# Fitting a helical minibinder to the strands of a cohesin domain

An exposed β-sheet poses an awkward chemical problem when greasy and charged side chains lie side by side. A binder has to cover the nonpolar surface without stripping water from charges it cannot pair. Here the target is a cohesin domain-containing protein from the Bacteroidota/Chlorobiota group, and the binder is a 91-residue helical miniprotein. Every structure and outcome below comes from prediction, and none has been measured.

Target sequence: MSQRKTYRYKNLSVAVQDNEDVTFTVDFISDVNTSYTLVDIPGNNDPEIDDEGSALLGKGSDLRSEKTIVVCDVDNLADQEDRITINFLVNGEVIVPFDKPKSEEPRPIIVLKIKFPEP

Starting binder: MSLEELKRRLEEFRQLFRNLAKEYAESKDKEEEDFILYLVARKLVHDLAATEESKRELNAKILPIKNPKTPVERKVEIIDEVIDYIDRENQ

Predicted starting complex, target first:
Amino acid sequence: MSQRKTYRYKNLSVAVQDNEDVTFTVDFISDVNTSYTLVDIPGNNDPEIDDEGSALLGKGSDLRSEKTIVVCDVDNLADQEDRITINFLVNGEVIVPFDKPKSEEPRPIIVLKIKFPEP
Amino acid sequence: MSLEELKRRLEEFRQLFRNLAKEYAESKDKEEEDFILYLVARKLVHDLAATEESKRELNAKILPIKNPKTPVERKVEIIDEVIDYIDRENQ
Repeated sequence: MSQRKTYRYKNLSVAVQDNEDVTFTVDFISDVNTSYTLVDIPGNNDPEIDDEGSALLGKGSDLRSEKTIVVCDVDNLADQEDRITINFLVNGEVIVPFDKPKSEEPRPIIVLKIKFPEP
Repeated sequence: MSLEELKRRLEEFRQLFRNLAKEYAESKDKEEEDFILYLVARKLVHDLAATEESKRELNAKILPIKNPKTPVERKVEIIDEVIDYIDRENQ
């Protein structure tokens, strides 16, 4: 059984207003065949994103009390791709420009830990 | 998807979950590791459960994996039960 490498991005911070909607986006730059992303928000309704797309996480005030954990499981990449390149965005701002060679890990697990402080 | 391919994918999820759970047994960042385990369980259900009804049932069943108070042995039992359920519903 091959071990899958986990890439961790901690201490990410995006200032948001209390009443501002916070949207998280997975944007494929390379030709990624499949990924599955889950976001740990307060409550039991954790948003999921199938392949690329966006999910509403909530209002800034709802998210501020805890760190938000995002896990993205990249399961499949088109055979012709040499690099895995994915932009992770909050409200249209790229917070992690993930860009790694496929030869390092063809099926990465990507973890983001994000705070949403007051401006 | 064939039954042979389904069984192969189920075994991949079983081994992935067990390997991660073993790796994380000594970790100091339990919240993050528990959420990774929870994602693996959610992905298993998402990818391989046969019906929307079984997805709903199994998603409720895996919720304790997210809880840091749930012993790791119980988390492994939950995954085994989910895998057995999916295997049986495709018989």

All mutations are in the binder, and target residues are always identified as such.

## Round 1

I36Y, L39Y and R42L alter helix 2, and L63T alters helix 3. I36 rests on target V71 and V111, L39 lies between target Y36, L38, V71 and D73, R42 pairs with target E48, and L63 grazes target N44.

The variant is predicted to bind far worse. No reliable pose emerges, so added bulk and a lost salt bridge are only possible explanations.

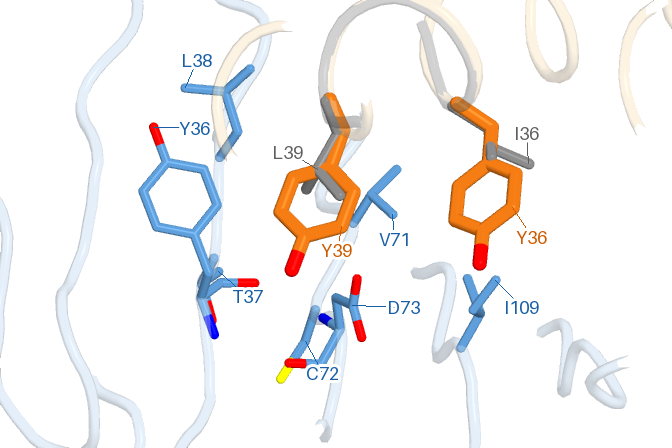
L39Y and I36Y overlaid on the earlier pose near target Y36, V71 and D73, with old side chains gray, new ones orange and target residues blue. Each close-up shows one of several predicted models, with close polar atoms joined by dashes; the text goes by what most predictions agree on, which may be fewer bonds.

## Round 2

E12R reverses a helix 1 charge that has no steady partner, while I36F enlarges the side chain on target V71 and V111.

The modelled interaction gets much weaker. F36 keeps target V71 but trades V111 for I109, and neighboring F35 and L39 lose some packing. The ring may crowd the interface, although the charge reversal could also matter.

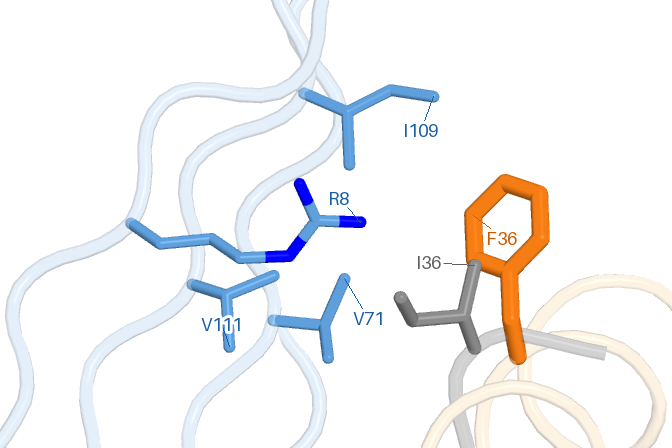
I36F beside target V71, I109 and V111.

## Round 3

L39Y replaces the leucine spanning target Y36, L38, V71 and D73. A41G changes a helix 2 residue with no steady target contact.

This pair ranks higher and is carried forward. Y39 reaches target I109 and hydrogen-bonds to target D73, while binder E12 gains a salt bridge to target R107. Tyrosine plausibly suits this mixed patch, covering carbon with its ring and satisfying an acid with its hydroxyl, though A41G may contribute. The trouble in round 1 probably involved tyrosine's companions.

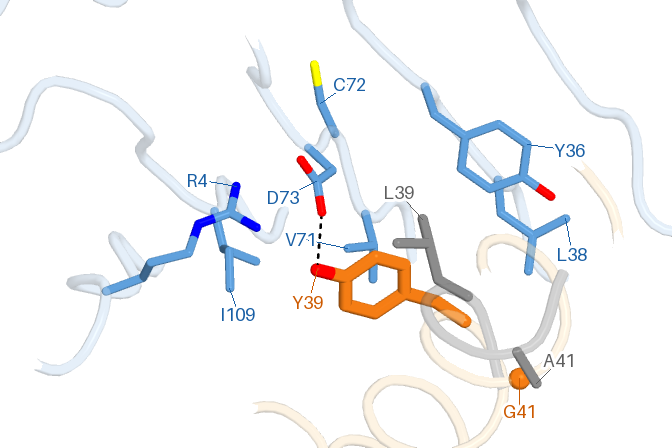
L39Y and A41G, with target Y36, V71, D73 and I109.

## Round 4

D29A removes a loop salt bridge to target K113, and E31G removes an acid near target D40 and E66. I36A trims the contact with target V111, and Y39K replaces the ring at target D73.

Together they are computed to be very unfavorable, and no pose can be trusted. Lost packing and a helix-loosening glycine could both be involved.

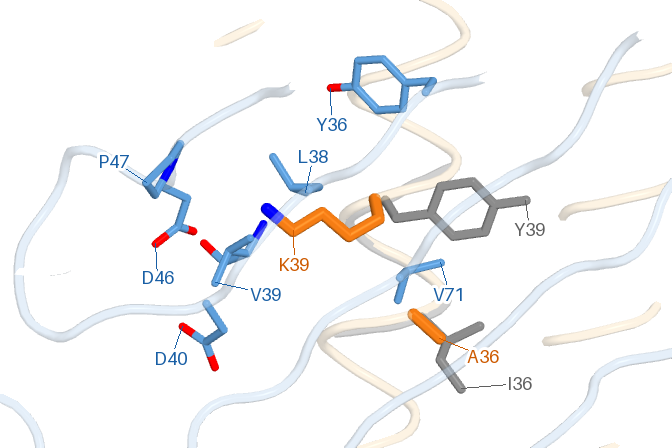
Y39K and I36A overlaid on the earlier pose near target Y36, L38 and V71.

## Round 5

The mutations are N19H, E31Q, F35M and R42W. N19 touches target Q3, E31 sits near target acids, F35 covers target L38, V39, D40, I69 and V71, and R42 pairs with target E48.

The design ranks lower. Q31 gains a hydrogen bond to the target K67 backbone, but H19 loses contact, M35 gives up target V39, and W42 offers target E48 a neutral hydrogen bond. Losing the ring at 35 and the charge at 42 may outweigh the gain.

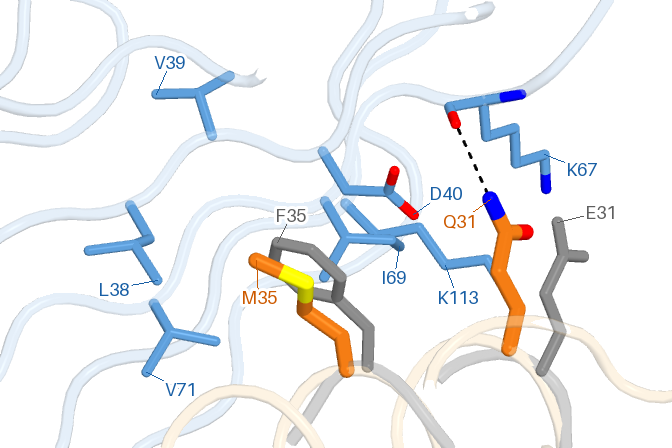
F35M and E31Q near target L38, D40, K67 and I69.

## Round 6

L16F enlarges a helix 1 residue that grazes target R4 and I109. D29R and E32K reverse acids paired with target K113 and R8, respectively, and F35L shrinks the ring over target L38 and V71.

Binding is predicted to be worse. The pose shifts, R29 and K32 find no steady partners, and L35 keeps only target D40 and I69. Positive charges probably suit this basic patch poorly, and leucine covers less surface.

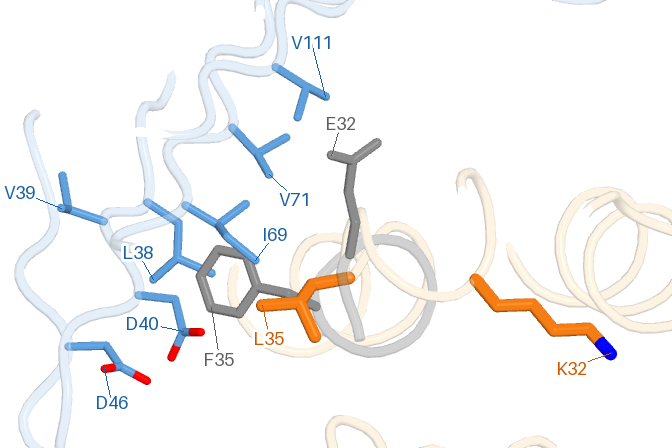
F35L and E32K near target D40, I69 and V111.

## Round 7

E31V removes the acid near target D40 and E66. H46N replaces a helix 2 histidine that lies against target Y36 and hydrogen-bonds to target D50.

The pair is predicted to be very harmful. V31 only brushes target I69, while N46 scarcely reaches target Y36 and loses the D50 bond. I suspect the histidine, since asparagine is shorter and has no ring.

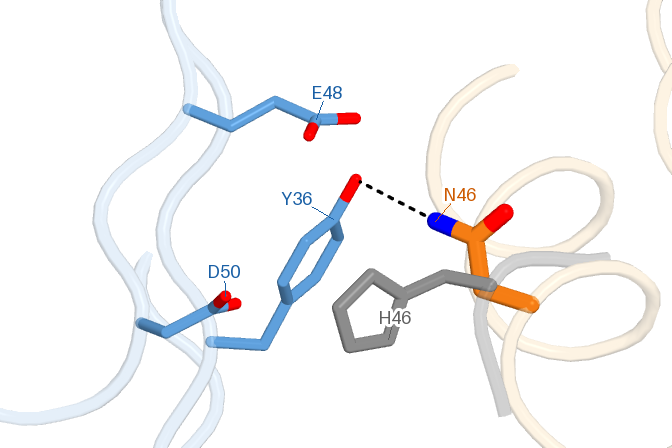
H46N beside target Y36, E48 and D50.

## Round 8

E23D and E32D shorten acids paired with target R8. Y39K replaces the tyrosine bonded to target D73, and K43R changes the helix 2 lysine paired with target D75.

The result ranks far lower. Yet K39 and R43 both form salt bridges to target D73, and D32 reaches target R8 and K113. Packing on target I109 and V111 is lost, however, and exposed ion pairs may be poor compensation.

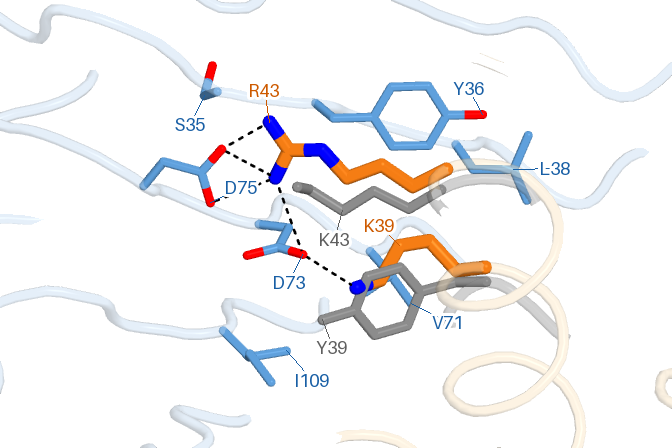
Y39K and K43R near target Y36, D73, D75 and I109.

## Round 9

D29I and E33A remove acids at the start of helix 2 that pair with target K113 and R8, respectively.

The ranking hardly moves, and neither is kept. I29 leans on target R8, A33 has no steady contact, and binder E31 picks up target K113. Neighboring acids seem able to cover for one another here.

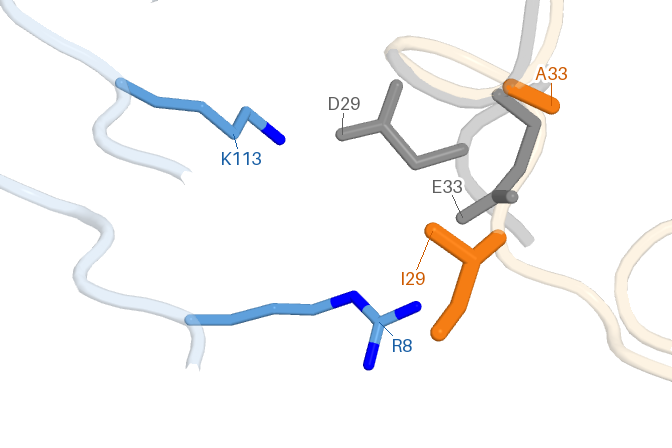
D29I and E33A beside target R8 and K113.

## Round 10

E12K, K43M and K66V remove salt bridges to target R107, D75 and the D40/D46 pair, respectively. F35Y adds a hydroxyl to the ring over target L38, I69 and V71.

The modelled interaction weakens sharply, leaving no convincing pose. Losing charge pairs across the interface could explain this, but no single mutation can be blamed.

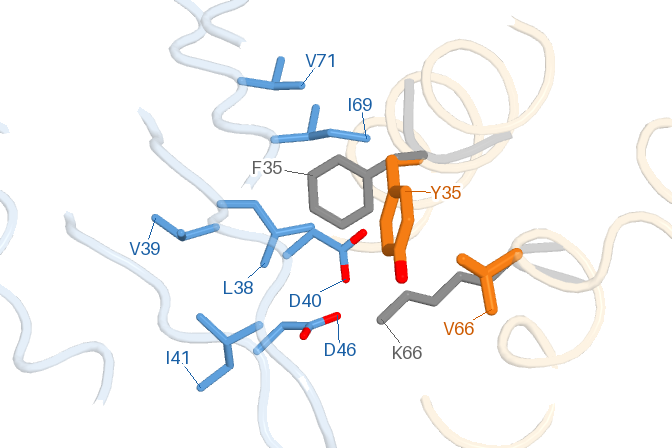
F35Y and K66V overlaid on the earlier pose near target D40, D46 and I69.

## Round 11

E23L removes a helix 1 salt bridge to target R8. R42K swaps the base that touches target L38 and pairs with target E48.

These are predicted to be harmless, though neither is kept. L23 just brushes target R8, and K42 preserves the L38 contact and E48 bridge. A long, positive side chain may be what position 42 needs.

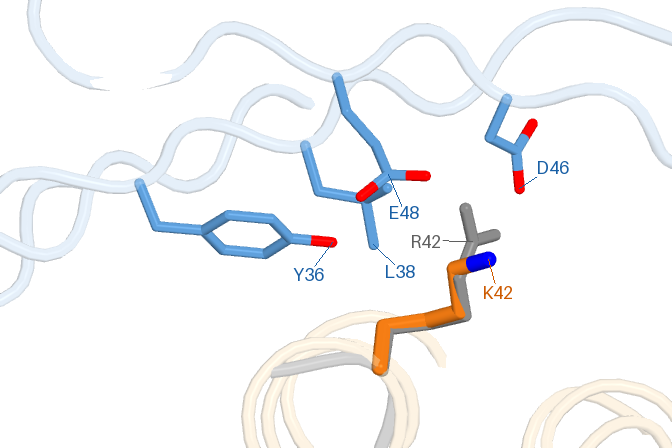
R42K beside target L38, D46 and E48.

## Round 12

L10Q and Y24R change helix 1 residues with no steady target contact. E32L replaces an acid that pairs with target R8 and touches target V111, and I36V shortens another V111 contact.

The variant is predicted to bind better and becomes the best design so far. L32 nestles against target I69, V111 and K113, V36 keeps V111, and binder L16 settles onto target I109. Extra nonpolar burial at 32 is the likeliest reason, but the four mutations are not separated.

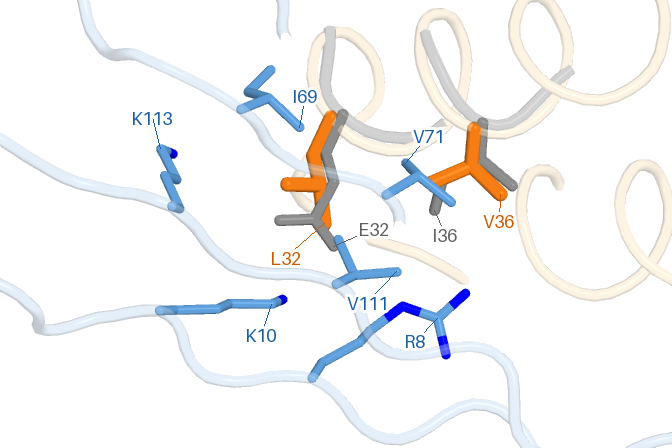
E32L and I36V near target I69, V111 and K113.

## Round 13

E31L replaces an acid now only grazing target K67 and I69. Y38F removes the hydroxyl from a helix 2 ring resting on target L38.

The pair is computed to be neutral and is set aside. L31 makes little contact and F38 keeps the same packing, suggesting that the hydroxyl is dispensable.

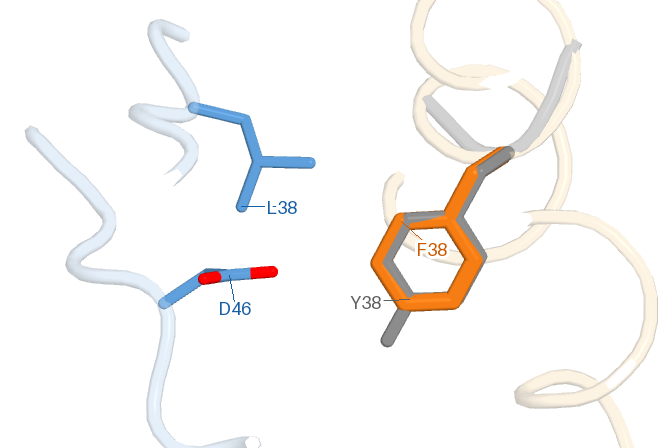
Y38F beside target L38 and D46.

## Round 14

L20P changes a helix 1 residue grazing target T6, and E23N replaces the partner of target Q3 and R8. K43E reverses the charge facing target D75, while H46F replaces the hydrogen-bond partner of target D50.

This set ranks much lower, with no dependable pose. Proline may disrupt the helix, and E43 would face target acids, so H46F cannot be judged separately.

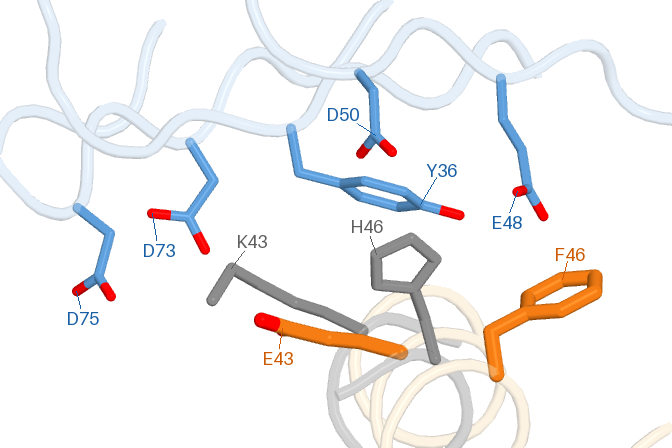
K43E and H46F overlaid on the earlier pose near target D50, D73 and D75.

## Round 15

Y38K replaces the ring on target L38, and Y39R replaces the ring on target Y36, V71, D73 and I109.

Predicted binding falls steeply. K38 pairs with target D46 and R39 with target D73, but their L38 and I109 packing, respectively, disappears. Binder K66 also loses target D46. As in round 8, new salt bridges seem unable to replace aromatic packing.

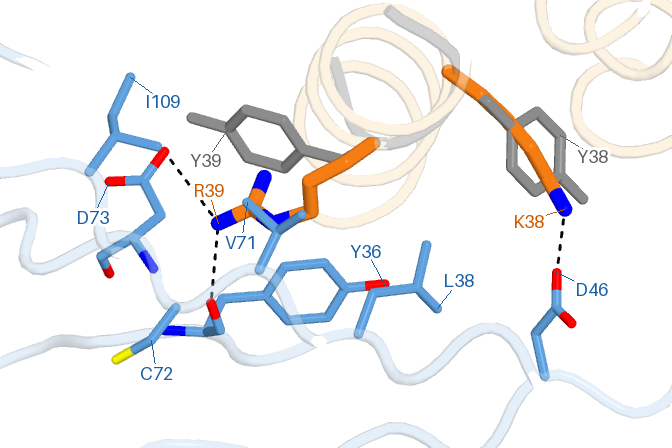
Y39R and Y38K near target L38, D46, D73 and I109.

## Round 16

Y39F deletes the hydroxyl bonded to target D73, and K43M removes the charge paired with target D75.

The changes are computed to be unfavorable. Both residues still pack against target Y36 and D73, but the hydrogen bond, the salt bridge and the target I109 contact are gone. Nonpolar cover alone probably leaves these aspartates unsatisfied.

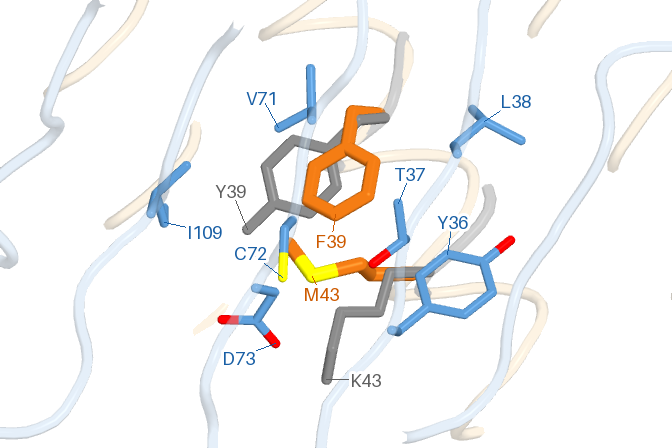
Y39F and K43M near target Y36, V71 and D73.

## Round 17

N19E changes the contact with target Q3, E23K and E33R reverse acids paired with target R8, and R42N shortens the partner of target E48.

The modelled interaction becomes far weaker. E19 keeps its contact, but K23 disengages and R33 sits beside the like-charged target R8. N42 bonds to target Y36 instead of E48, and binder H46 loses target D50. Mismatched and missing charges probably both contribute.

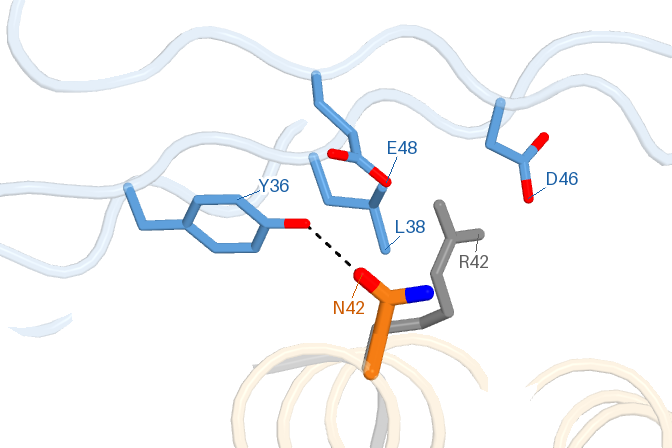
R42N beside target Y36, L38 and E48.

## Round 18

R9Y replaces a helix 1 arginine grazing target D75, and E23D shortens the partner of target Q3 and R8. Y39N and K43S shrink the residues bonded to target D73 and D75.

The variant ranks far lower. Y9 has no steady contact, D23 keeps target R8, N39 bonds to the target V71 backbone, and S43 bonds to target D73. The small replacements probably cover too little surface, and the D75 bridge is lost.

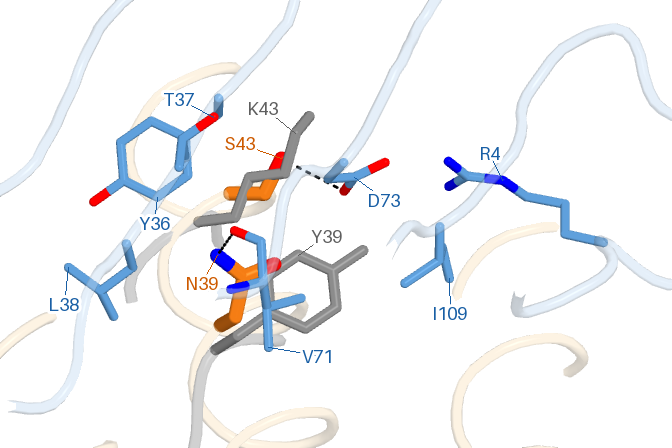
Y39N and K43S near target Y36, V71 and D73.

## Round 19

R9Y again replaces the arginine near target D75, now with D29I, which removes the bridge to target K113.

This is predicted to be strongly harmful. The pose shifts, neither new residue holds a contact, and binder L32 loses target I69. D29I was tolerated in round 9, which casts suspicion on R9Y, but the surrounding sequence differs and the contacts do not explain so large a loss.

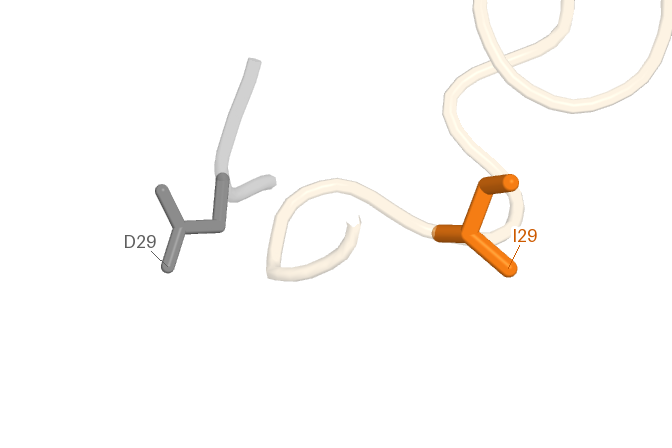
D29I, with the old binder overlaid on the new pose and no target residue close enough to draw.

## What this target wants

The best design is the one from round 12, carrying L10Q, Y24R, E32L, I36V, L39Y and A41G. It ranks far above the start, with a confidently predicted interface.

Final binder: MSLEELKRRQEEFRQLFRNLAKERAESKDKELEDFVLYYVGRKLVHDLAATEESKRELNAKILPIKNPKTPVERKVEIIDEVIDYIDRENQ

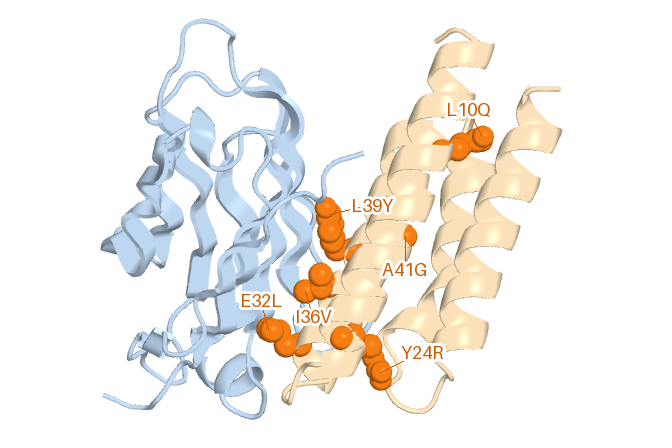
The final complex, with the target pale blue, the binder pale orange and side chains changed from the start as orange spheres.

The predictions favor a nonpolar stripe along helix 2: leucine at 32, phenylalanine at 35, a modest aliphatic residue at 36 and an aromatic ring at 38, covering target L38, I69, V71 and V111. At 39 they favor tyrosine, which both packs and hydrogen-bonds to target D73.

Beside that stripe, the favored polar residues are arginine or lysine at 42 for target E48, lysine at 43 for target D75, and histidine at 46 for target Y36 and D50. Binder K66 and E12 add outlying salt bridges, and position 31 appears forgiving.

Because mutations came in groups, the warnings are inferences. The predictions argue against large rings at 36, trading the rings at 35, 38 or 39 for smaller or charged side chains, removing the positive charges at 42 and 43, and placing bases opposite target R8 and K113.